The target was a bacterial transferase hexapeptide repeat protein from Bacillota.

Target sequence: MIVGWEGKEPQLDLTVRMAENASAVGDVTAEAGVSLWYGAVVRGDISPIRIGRDTNIQDNAVIHGDPGVPTELGAQVSVGHSAVLHSCRVEDGCVIGMGAVVLKGCVIGAESMVAAGAVVAGGAIIPPGSLVVGVPGRVKRALTPEERQKLRDNAAEYLRLAAQLPQAEKRSRA

Starting minibinder sequence: MSPEWEAYLKMVENNPKLVEIAQIIIDAEDAEEAYRRLRREYSDDPQAVALVDYMREYMRRYRARR

Here is the predicted structure of the unmutated complex.
Amino acid sequence: MIVGWEGKEPQLDLTVRMAENASAVGDVTAEAGVSLWYGAVVRGDISPIRIGRDTNIQDNAVIHGDPGVPTELGAQVSVGHSAVLHSCRVEDGCVIGMGAVVLKGCVIGAESMVAAGAVVAGGAIIPPGSLVVGVPGRVKRALTPEERQKLRDNAAEYLRLAAQLPQAEKRSRA
Amino acid sequence: MSPEWEAYLKMVENNPKLVEIAQIIIDAEDAEEAYRRLRREYSDDPQAVALVDYMREYMRRYRARR
């Protein structure tokens, strides 16, 4: 479902793929290769949401935010099932694990992994290549080059799989 | 990846002390006070000082871009 809000319409590239029951609301920009999976909700009614190329928003993930604090996702980001992103910045090539929560003001540095179920406390600025675990989320160690490659491979796999989803509404771009 | 980012990763790869220093900085309520304290405390450890300086510059970029 693609829904305008207070005169703002989602701006989805022609290549964006979207499950029937996914929603994009209001001030949302999604670049080429972005996919929104089953039950995903991207709600840009309060603040803008920007999604970089080849990023996937998996089943039942929720992206929202507070006034004045946008939510920004880089390229080749994977947002796992039921993850919650709220007014945060997630840099290129990150994986946000299933059920993880990333709170207002956080920065997840490039090619980082936020483990399943982790809760990254508001305002935390996580350096690149970090493995973040637990509640509250803490850096456990750096990821190896091989582990960082697996994060990029995950986004590439989702890009390939997304060909099975319908194209997002083409006329929403006019 | 930038050279600075690559250098950071090499410093902290499999080094629990440096990871803990990074986490102290991430958790700090007053980041500038944390940088000064850690830089002083670890003044004899070149890798620890380099990590503190990297983290300070990294975090400043995100604040400065607002």

Every structure and binding outcome described here came from prediction, and none was measured.

The first mutant combined M1H and I26A, and the model said the pair greatly weakened the interface. In the starting binder, M1 lay against target R148, while I26, on helix 2, nestled against target A124, I126 and P127. The mutant could not be placed reliably, so there were no new contacts to read. Alanine probably left a hollow over that nonpolar patch, although M1H may have shared the blame.

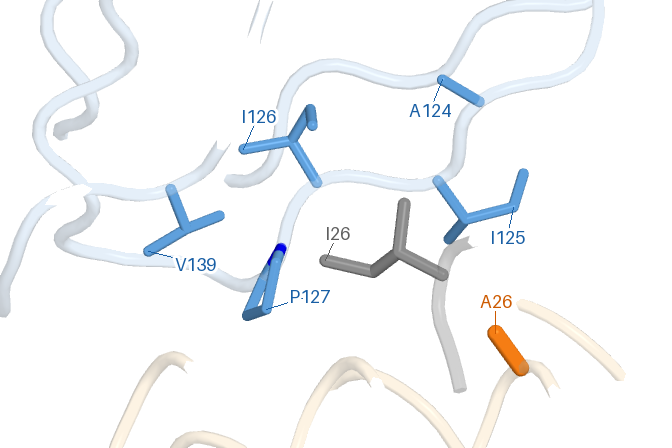
I26A near target A124, I125, I126, P127 and V139, with the old side chain in gray, the new one in orange and target residues in blue. Only one of the repeated predictions is pictured each time, with dashes for its possible hydrogen bonds; some don't hold up in repeat predictions, and the text doesn't count them.

Predicted affinity after L9V and Y62Q was much improved, and this mutant replaced the starting design as the incumbent, the design on which further substitutions were made. On helix 1, the smaller valine stayed against target G129 and exchanged target R148 for A142. On helix 4, tyrosine had touched target R89, V107 and I125 and hydrogen-bonded to E91; glutamine kept I125 and hydrogen-bonded to R89. Nearby, binder Y58 gained contact with target I126, and binder R65 met target R89 and formed a salt bridge with E91. Removing a bulky ring may have let helix 4 settle closer, but neither substitution could be credited alone.

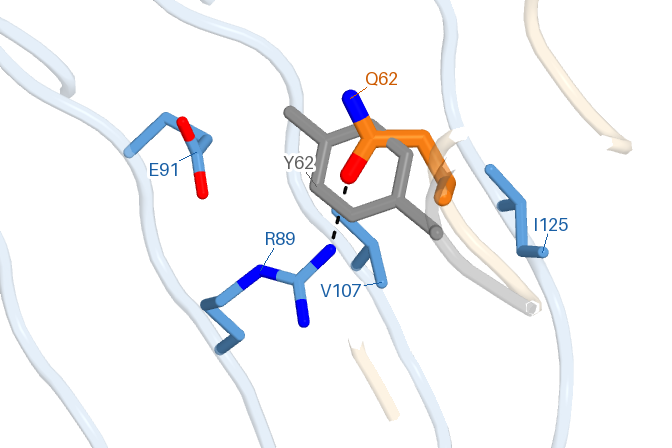
Y62Q with target R89, E91, V107 and I125.

Engineered into the incumbent, I26V and M59L sharply loosened predicted binding. Binder I26 had covered target A124, I126 and P127, and binder M59, on helix 4, had rested on target I125. Afterwards the model found no trustworthy arrangement of the complex. Both substitutions preserved hydrophobic character, which suggested that length and shape also mattered at one or both sites.

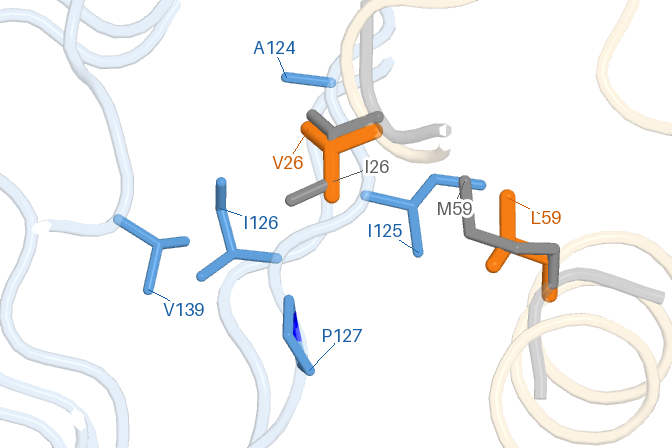
I26V and M59L with target A124, I125, I126, P127 and V139.

The mutant carrying V19L and D27N, both on helix 2, showed greatly reduced binding in the prediction. Valine had touched target V139 and R141, whereas leucine kept only R141. Aspartate had formed a salt bridge with target R138, but the neutral asparagine merely grazed it and G137. Binder I26 also shifted from target A124 and I126 onto V139, and binder M55 left target P127. The lost charge, a helix nudged by the larger leucine, or both could have been responsible.

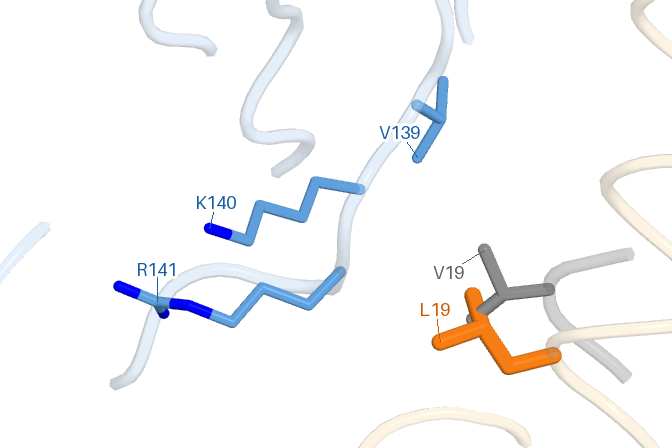
V19L beside target V139, K140 and R141.

The model said that Y8F with R65D weakened the interface. On helix 1, phenylalanine lay on target P127 just as tyrosine had. On helix 4, aspartate gave up the arginine's salt bridge to target E91 and only brushed R89. Binder Q62 picked up a hydrogen bond to target E91, while binder Y58 lost its packing against target I126. Reversing a charge near a glutamate was a plausible cause, though the missing tyrosine hydroxyl could not be ruled out.

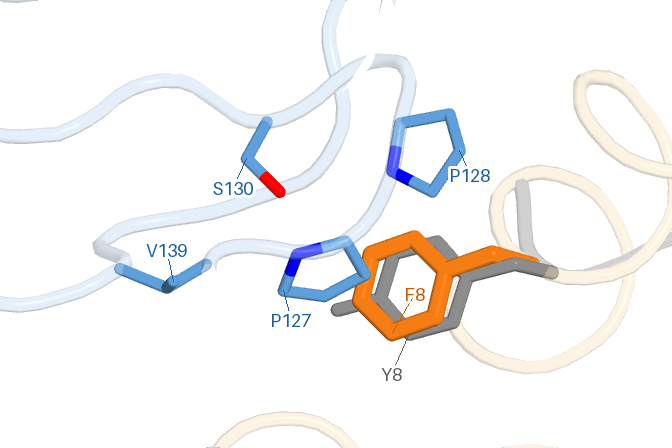
Y8F with target P127, P128, S130 and V139.

After Y8H and V9L, computed affinity was far lower. The smaller, more polar histidine lost the tyrosine's hold on target P127 and found no lasting partner. Restoring leucine at binder position 9 kept target G129 and traded A142 back for R148. Binder V12 took up target A142, but binder I26 lost target A124 and binder Y58 no longer packed against target I126. Changes on helix 1 thus appeared to disturb the other contacting helices too.

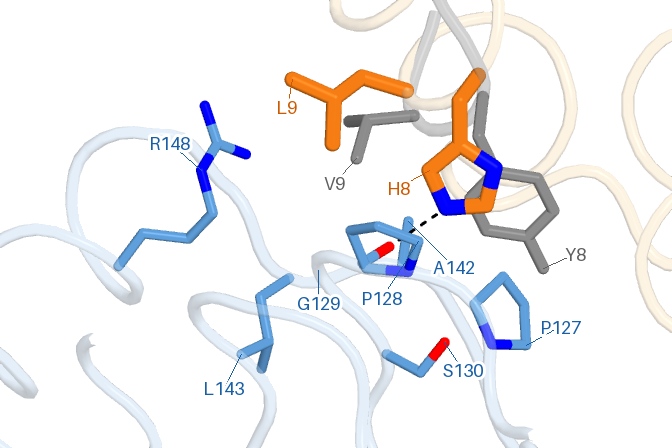
V9L and Y8H with target P127, G129, A142 and R148 among the residues drawn.

Introducing V19E and R66Q loosened modelled binding severely. Glutamate at binder position 19 stayed against target R141, without a salt bridge, and lost V139. At the binder's C-terminus, glutamine kept the arginine's hydrogen bond to the backbone of target G105 but shed its packing against G105, V107 and I125. The contacts of binder I26 and M55 changed just as they had in the V19L mutant. That repetition hinted that valine against target V139 helped to seat helix 2.

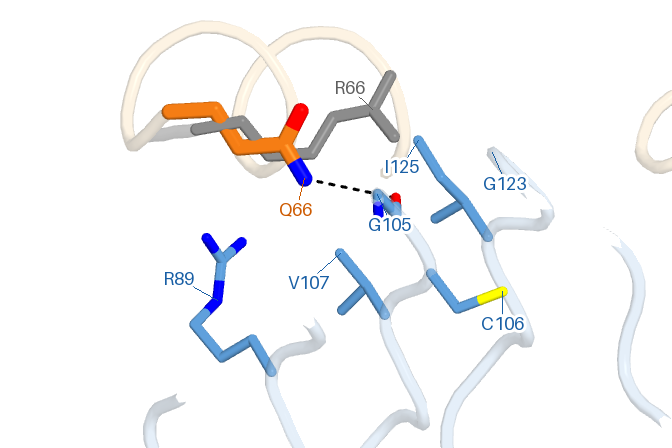
R66Q with target R89, G105, V107, I125 and their neighbours.

The M1N and R63W mutant showed a large drop in predicted binding. In the incumbent, binder M1 leaned on target E111, and binder R63, on helix 4, leaned on target I125. Neither replacement held a stable contact, and binder Y58 again lost its packing against target I126. Methionine and arginine are long and flexible, and perhaps reached surfaces that a short amide and a rigid ring could not.

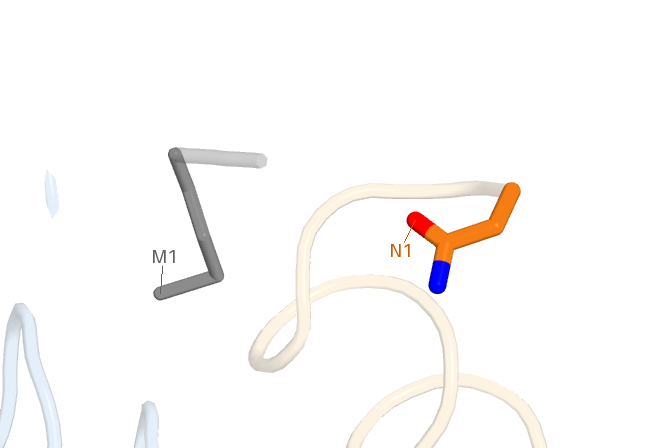
M1N, with the old binder laid onto the new pose and no target residue close enough to draw.

According to the model, Y8Q with Y54M weakened the interface greatly. Binder Y8 had covered target P127, and binder Y54, on helix 4, had only skimmed target P128; neither new side chain stayed in touch with the target. Binder M1 and W5 gained contacts, but binder I26, Y58 and R66 lost packing against target A124, I126 and G105, respectively. Aromatic rings stack well on proline, so losing the ring at position 8 was a reasonable suspect.

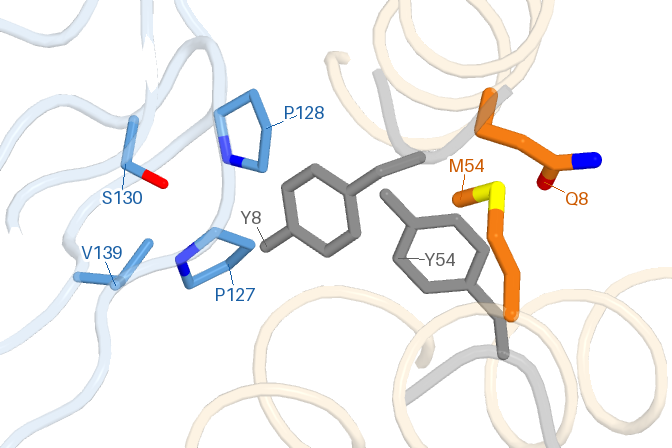
Y8Q and Y54M with target P127, P128, S130 and V139.

Expected affinity after R65L alone was reduced. Leucine still lay against target R89 and removed the closeness of two positive charges, but it could not form the salt bridge to target E91. Binder Q62 gained a hydrogen bond to that glutamate, and binder R66 lost packing against target G105. As R65D had also suggested, the salt bridge seemed worth more than the neighbouring repulsion cost.

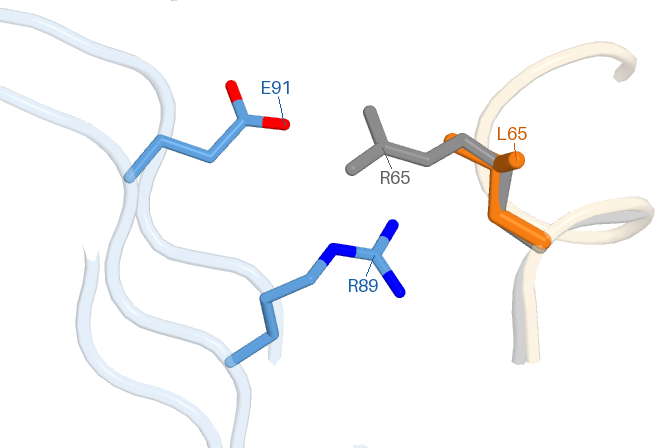
R65L beside target R89 and E91.

Built into the incumbent, Y8F and E20D loosened predicted binding by a wide margin. Phenylalanine again retained target P127. Binder E20, on helix 2, had paired with target R138 in the starting design but had no persistent contact in the incumbent, and aspartate had none either. The only contact lost was the packing of binder Y58 against target I126, so the contacts did not readily explain the size of the drop.

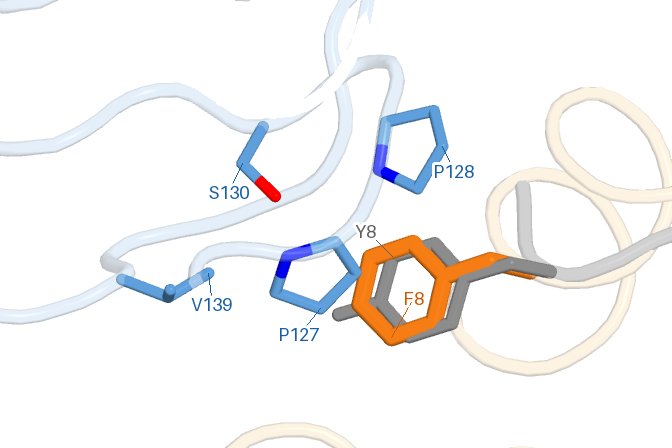
Y8F near target P127, P128, S130 and V139.

The Y58W mutant showed far weaker binding in the model. From helix 4, the tyrosine had lain along target I125, I126, P127 and P128 and hydrogen-bonded to the backbone of I126. Tryptophan kept target I125 and P128 and reached G109, but lost I126, P127 and the hydrogen bond. Binder R66 also lost packing against target G105. The site appeared to need tyrosine's particular combination of ring size and hydrogen-bonding geometry.

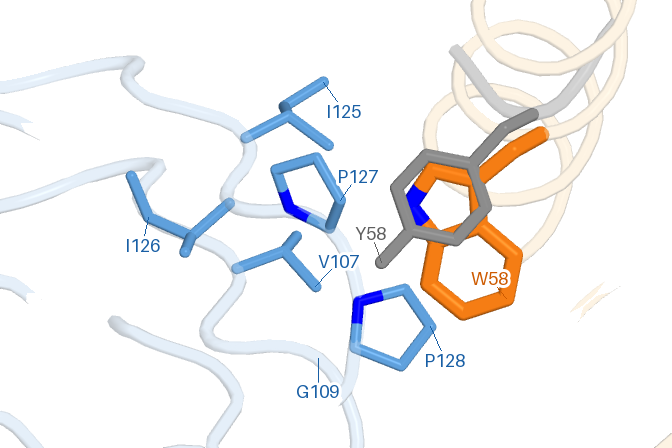
Y58W with target V107, G109 and I125 through P128.

The model said M1G weakened the interface. With no side chain, the binder's first residue lost its contact with target E111, and at the other end of the chain binder R66 came away from target I125. This single substitution suggested that the methionine contributed even from a terminal loop, something the paired M1H and M1N mutants had left open.

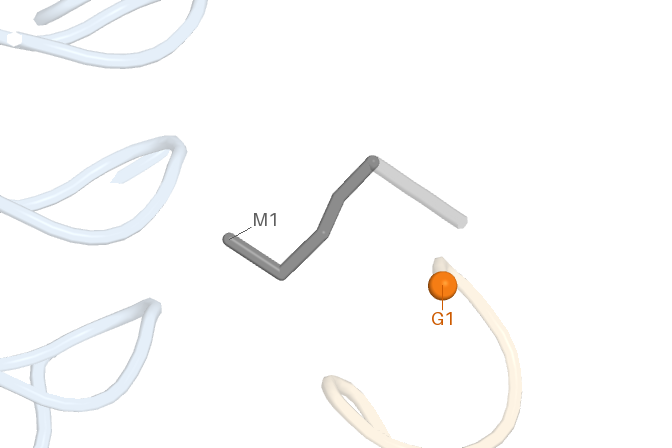
M1G, shown with the old binder superimposed on the new pose and no target residue near enough to appear.

Predicted affinity after Q62L fell steeply. Glutamine had hydrogen-bonded to target R89 and touched I125, whereas leucine touched only V107. Binder Y58 lost both its packing and its backbone hydrogen bond to target I126, and binder R65 no longer rested on target R89. Leucine is close to glutamine in size but has no polar tip, so the amide's hydrogen bond probably helped to hold this stretch of helix 4 in position.

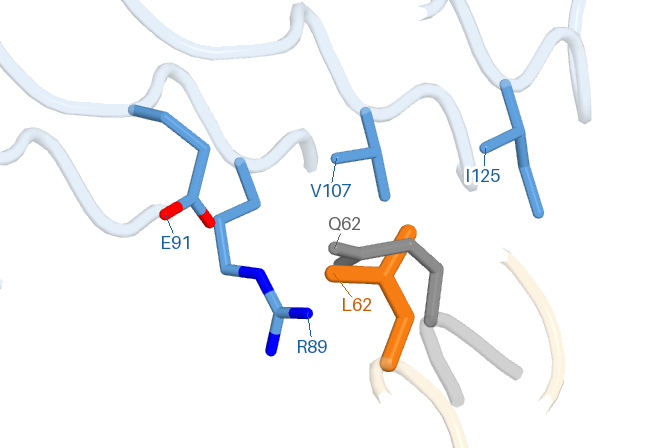
Q62L with target R89, E91, V107 and I125.

Placed in the incumbent, W5E tightened predicted binding, and this mutant became the new incumbent, keeping L9V and Y62Q. The tryptophan on helix 1 had touched target A110 and P128, and glutamate kept only P128. The gains lay around it: binder M1 reached target R148, binder E6 formed a salt bridge with that arginine, and binder Y8 extended onto target P128. Since the new glutamate made no salt bridge itself, the benefit may have come from removing bulk and letting its neighbours approach.

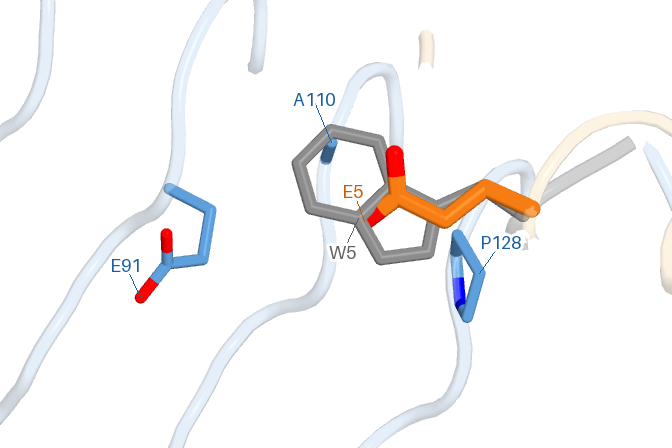
W5E with target E91, A110 and P128.

The M55Y mutant showed much poorer computed binding. Like the methionine on helix 4, tyrosine touched target P127, and it added a hydrogen bond to the backbone of target I125. Binder Q62 also gained a backbone hydrogen bond with target R89. However, binder I26 lost target P127, and binder Y58 lost its packing against target I126. The ring seemed to crowd a well-fitted cluster, at a cost that the extra hydrogen bonds did not repay.

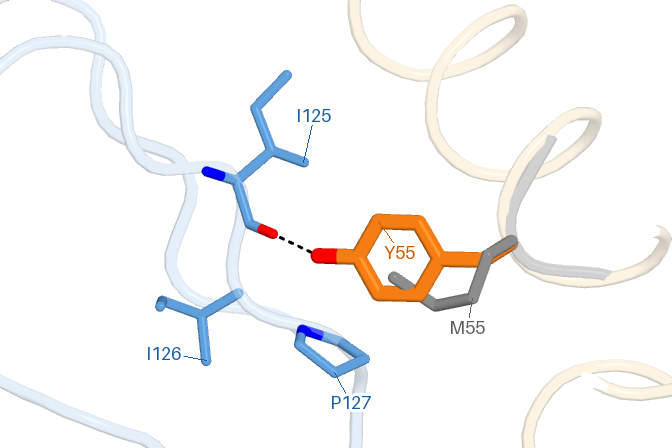
M55Y beside target I125, I126 and P127.

The model said M59Q left the interface about as strong as before, and the incumbent was retained. Glutamine rested on target I125 as methionine had, and no other contact changed. An unbranched side chain of similar length apparently sufficed here, even with a polar end.

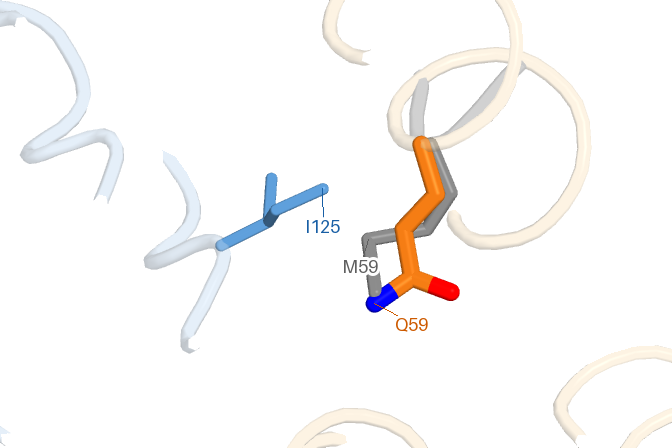
M59Q beside target I125.

With M55Y and M59Q together, modelled affinity was greatly reduced. Glutamine kept target I125, and tyrosine again touched target P127 and bonded to the I125 backbone. Binder Q62 made its extra backbone bond and binder V12 met target A142, but binder I26 and Y58 suffered the same losses as with M55Y alone. Given the two single mutants, the tyrosine was the likely cause.

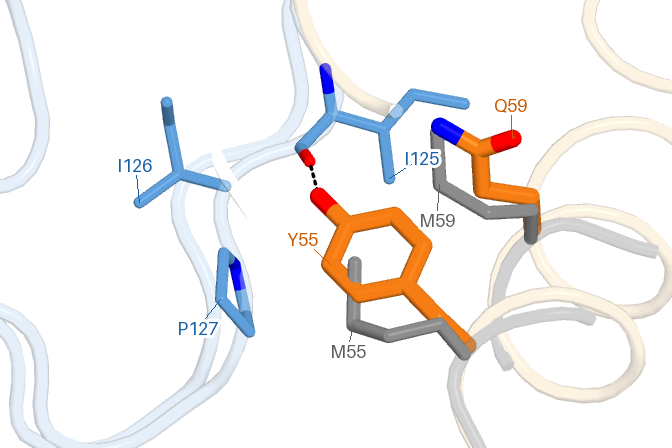
M55Y and M59Q with target I125, I126 and P127.

Engineered into the incumbent, Y54F and M55Y loosened predicted binding. Phenylalanine settled on target P128, which binder Y54 had only brushed, and binder M1 and V9 reached that proline too. Binder Y55 made the same contacts as before. This time binder I26 held on to target P127, although binder Y58 lost packing against target I126 and binder R63 left target I125. The drop was smaller than with M55Y alone, so Y54F may have partly compensated, but it was never tried by itself.

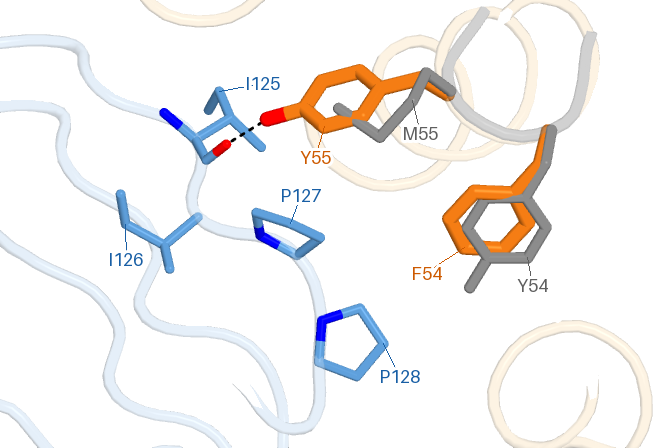
M55Y and Y54F with target I125, I126, P127 and P128.

The best design overall carried W5E, L9V and Y62Q. It was predicted to bind far better than the starting design, and its interface was modelled with confidence.

Final sequence: MSPEEEAYVKMVENNPKLVEIAQIIIDAEDAEEAYRRLRREYSDDPQAVALVDYMREYMRRQRARR

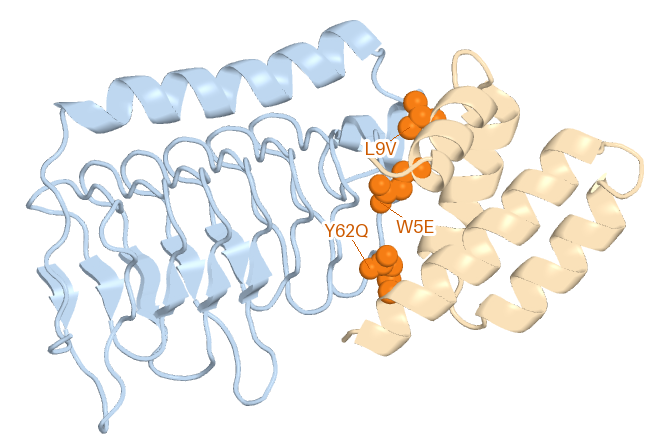
The whole final complex, with the target in pale blue, the binder in pale orange and the side chains that differ from the start as orange spheres.

Taken together, the predictions favored a binder that fitted closely around the target's nonpolar stretch from A124 to P128. That meant tyrosine at binder position 58, packed against target I126 and bonded to its backbone, with isoleucine at 26 and a flexible methionine at 55. Every mutant that lost the packing between position 58 and target I126 fared worse. Tyrosine at binder position 8 over the target's prolines, and valine at 19 against target V139, were also favored, although positions 8, 19 and 26 were only ever changed in pairs. Binder position 59 accepted either methionine or glutamine.

Around that centre, the predictions favored polar partners for the target's charged residues: binder Q62 for target R89, binder R65 for target E91 and, on less direct evidence, binder D27 for target R138 and binder E6 for target R148. Binder Q23 and R66 supplied hydrogen bonds to the target backbone at V139 and G105. At the binder's N-terminal end, methionine was preferred at position 1 and glutamate over tryptophan at 5. The changes to avoid, by these predictions, were shortening binder I26 or M1, placing larger aromatic side chains at 55 or 58, and replacing the polar side chains at 62 or 65 with leucine.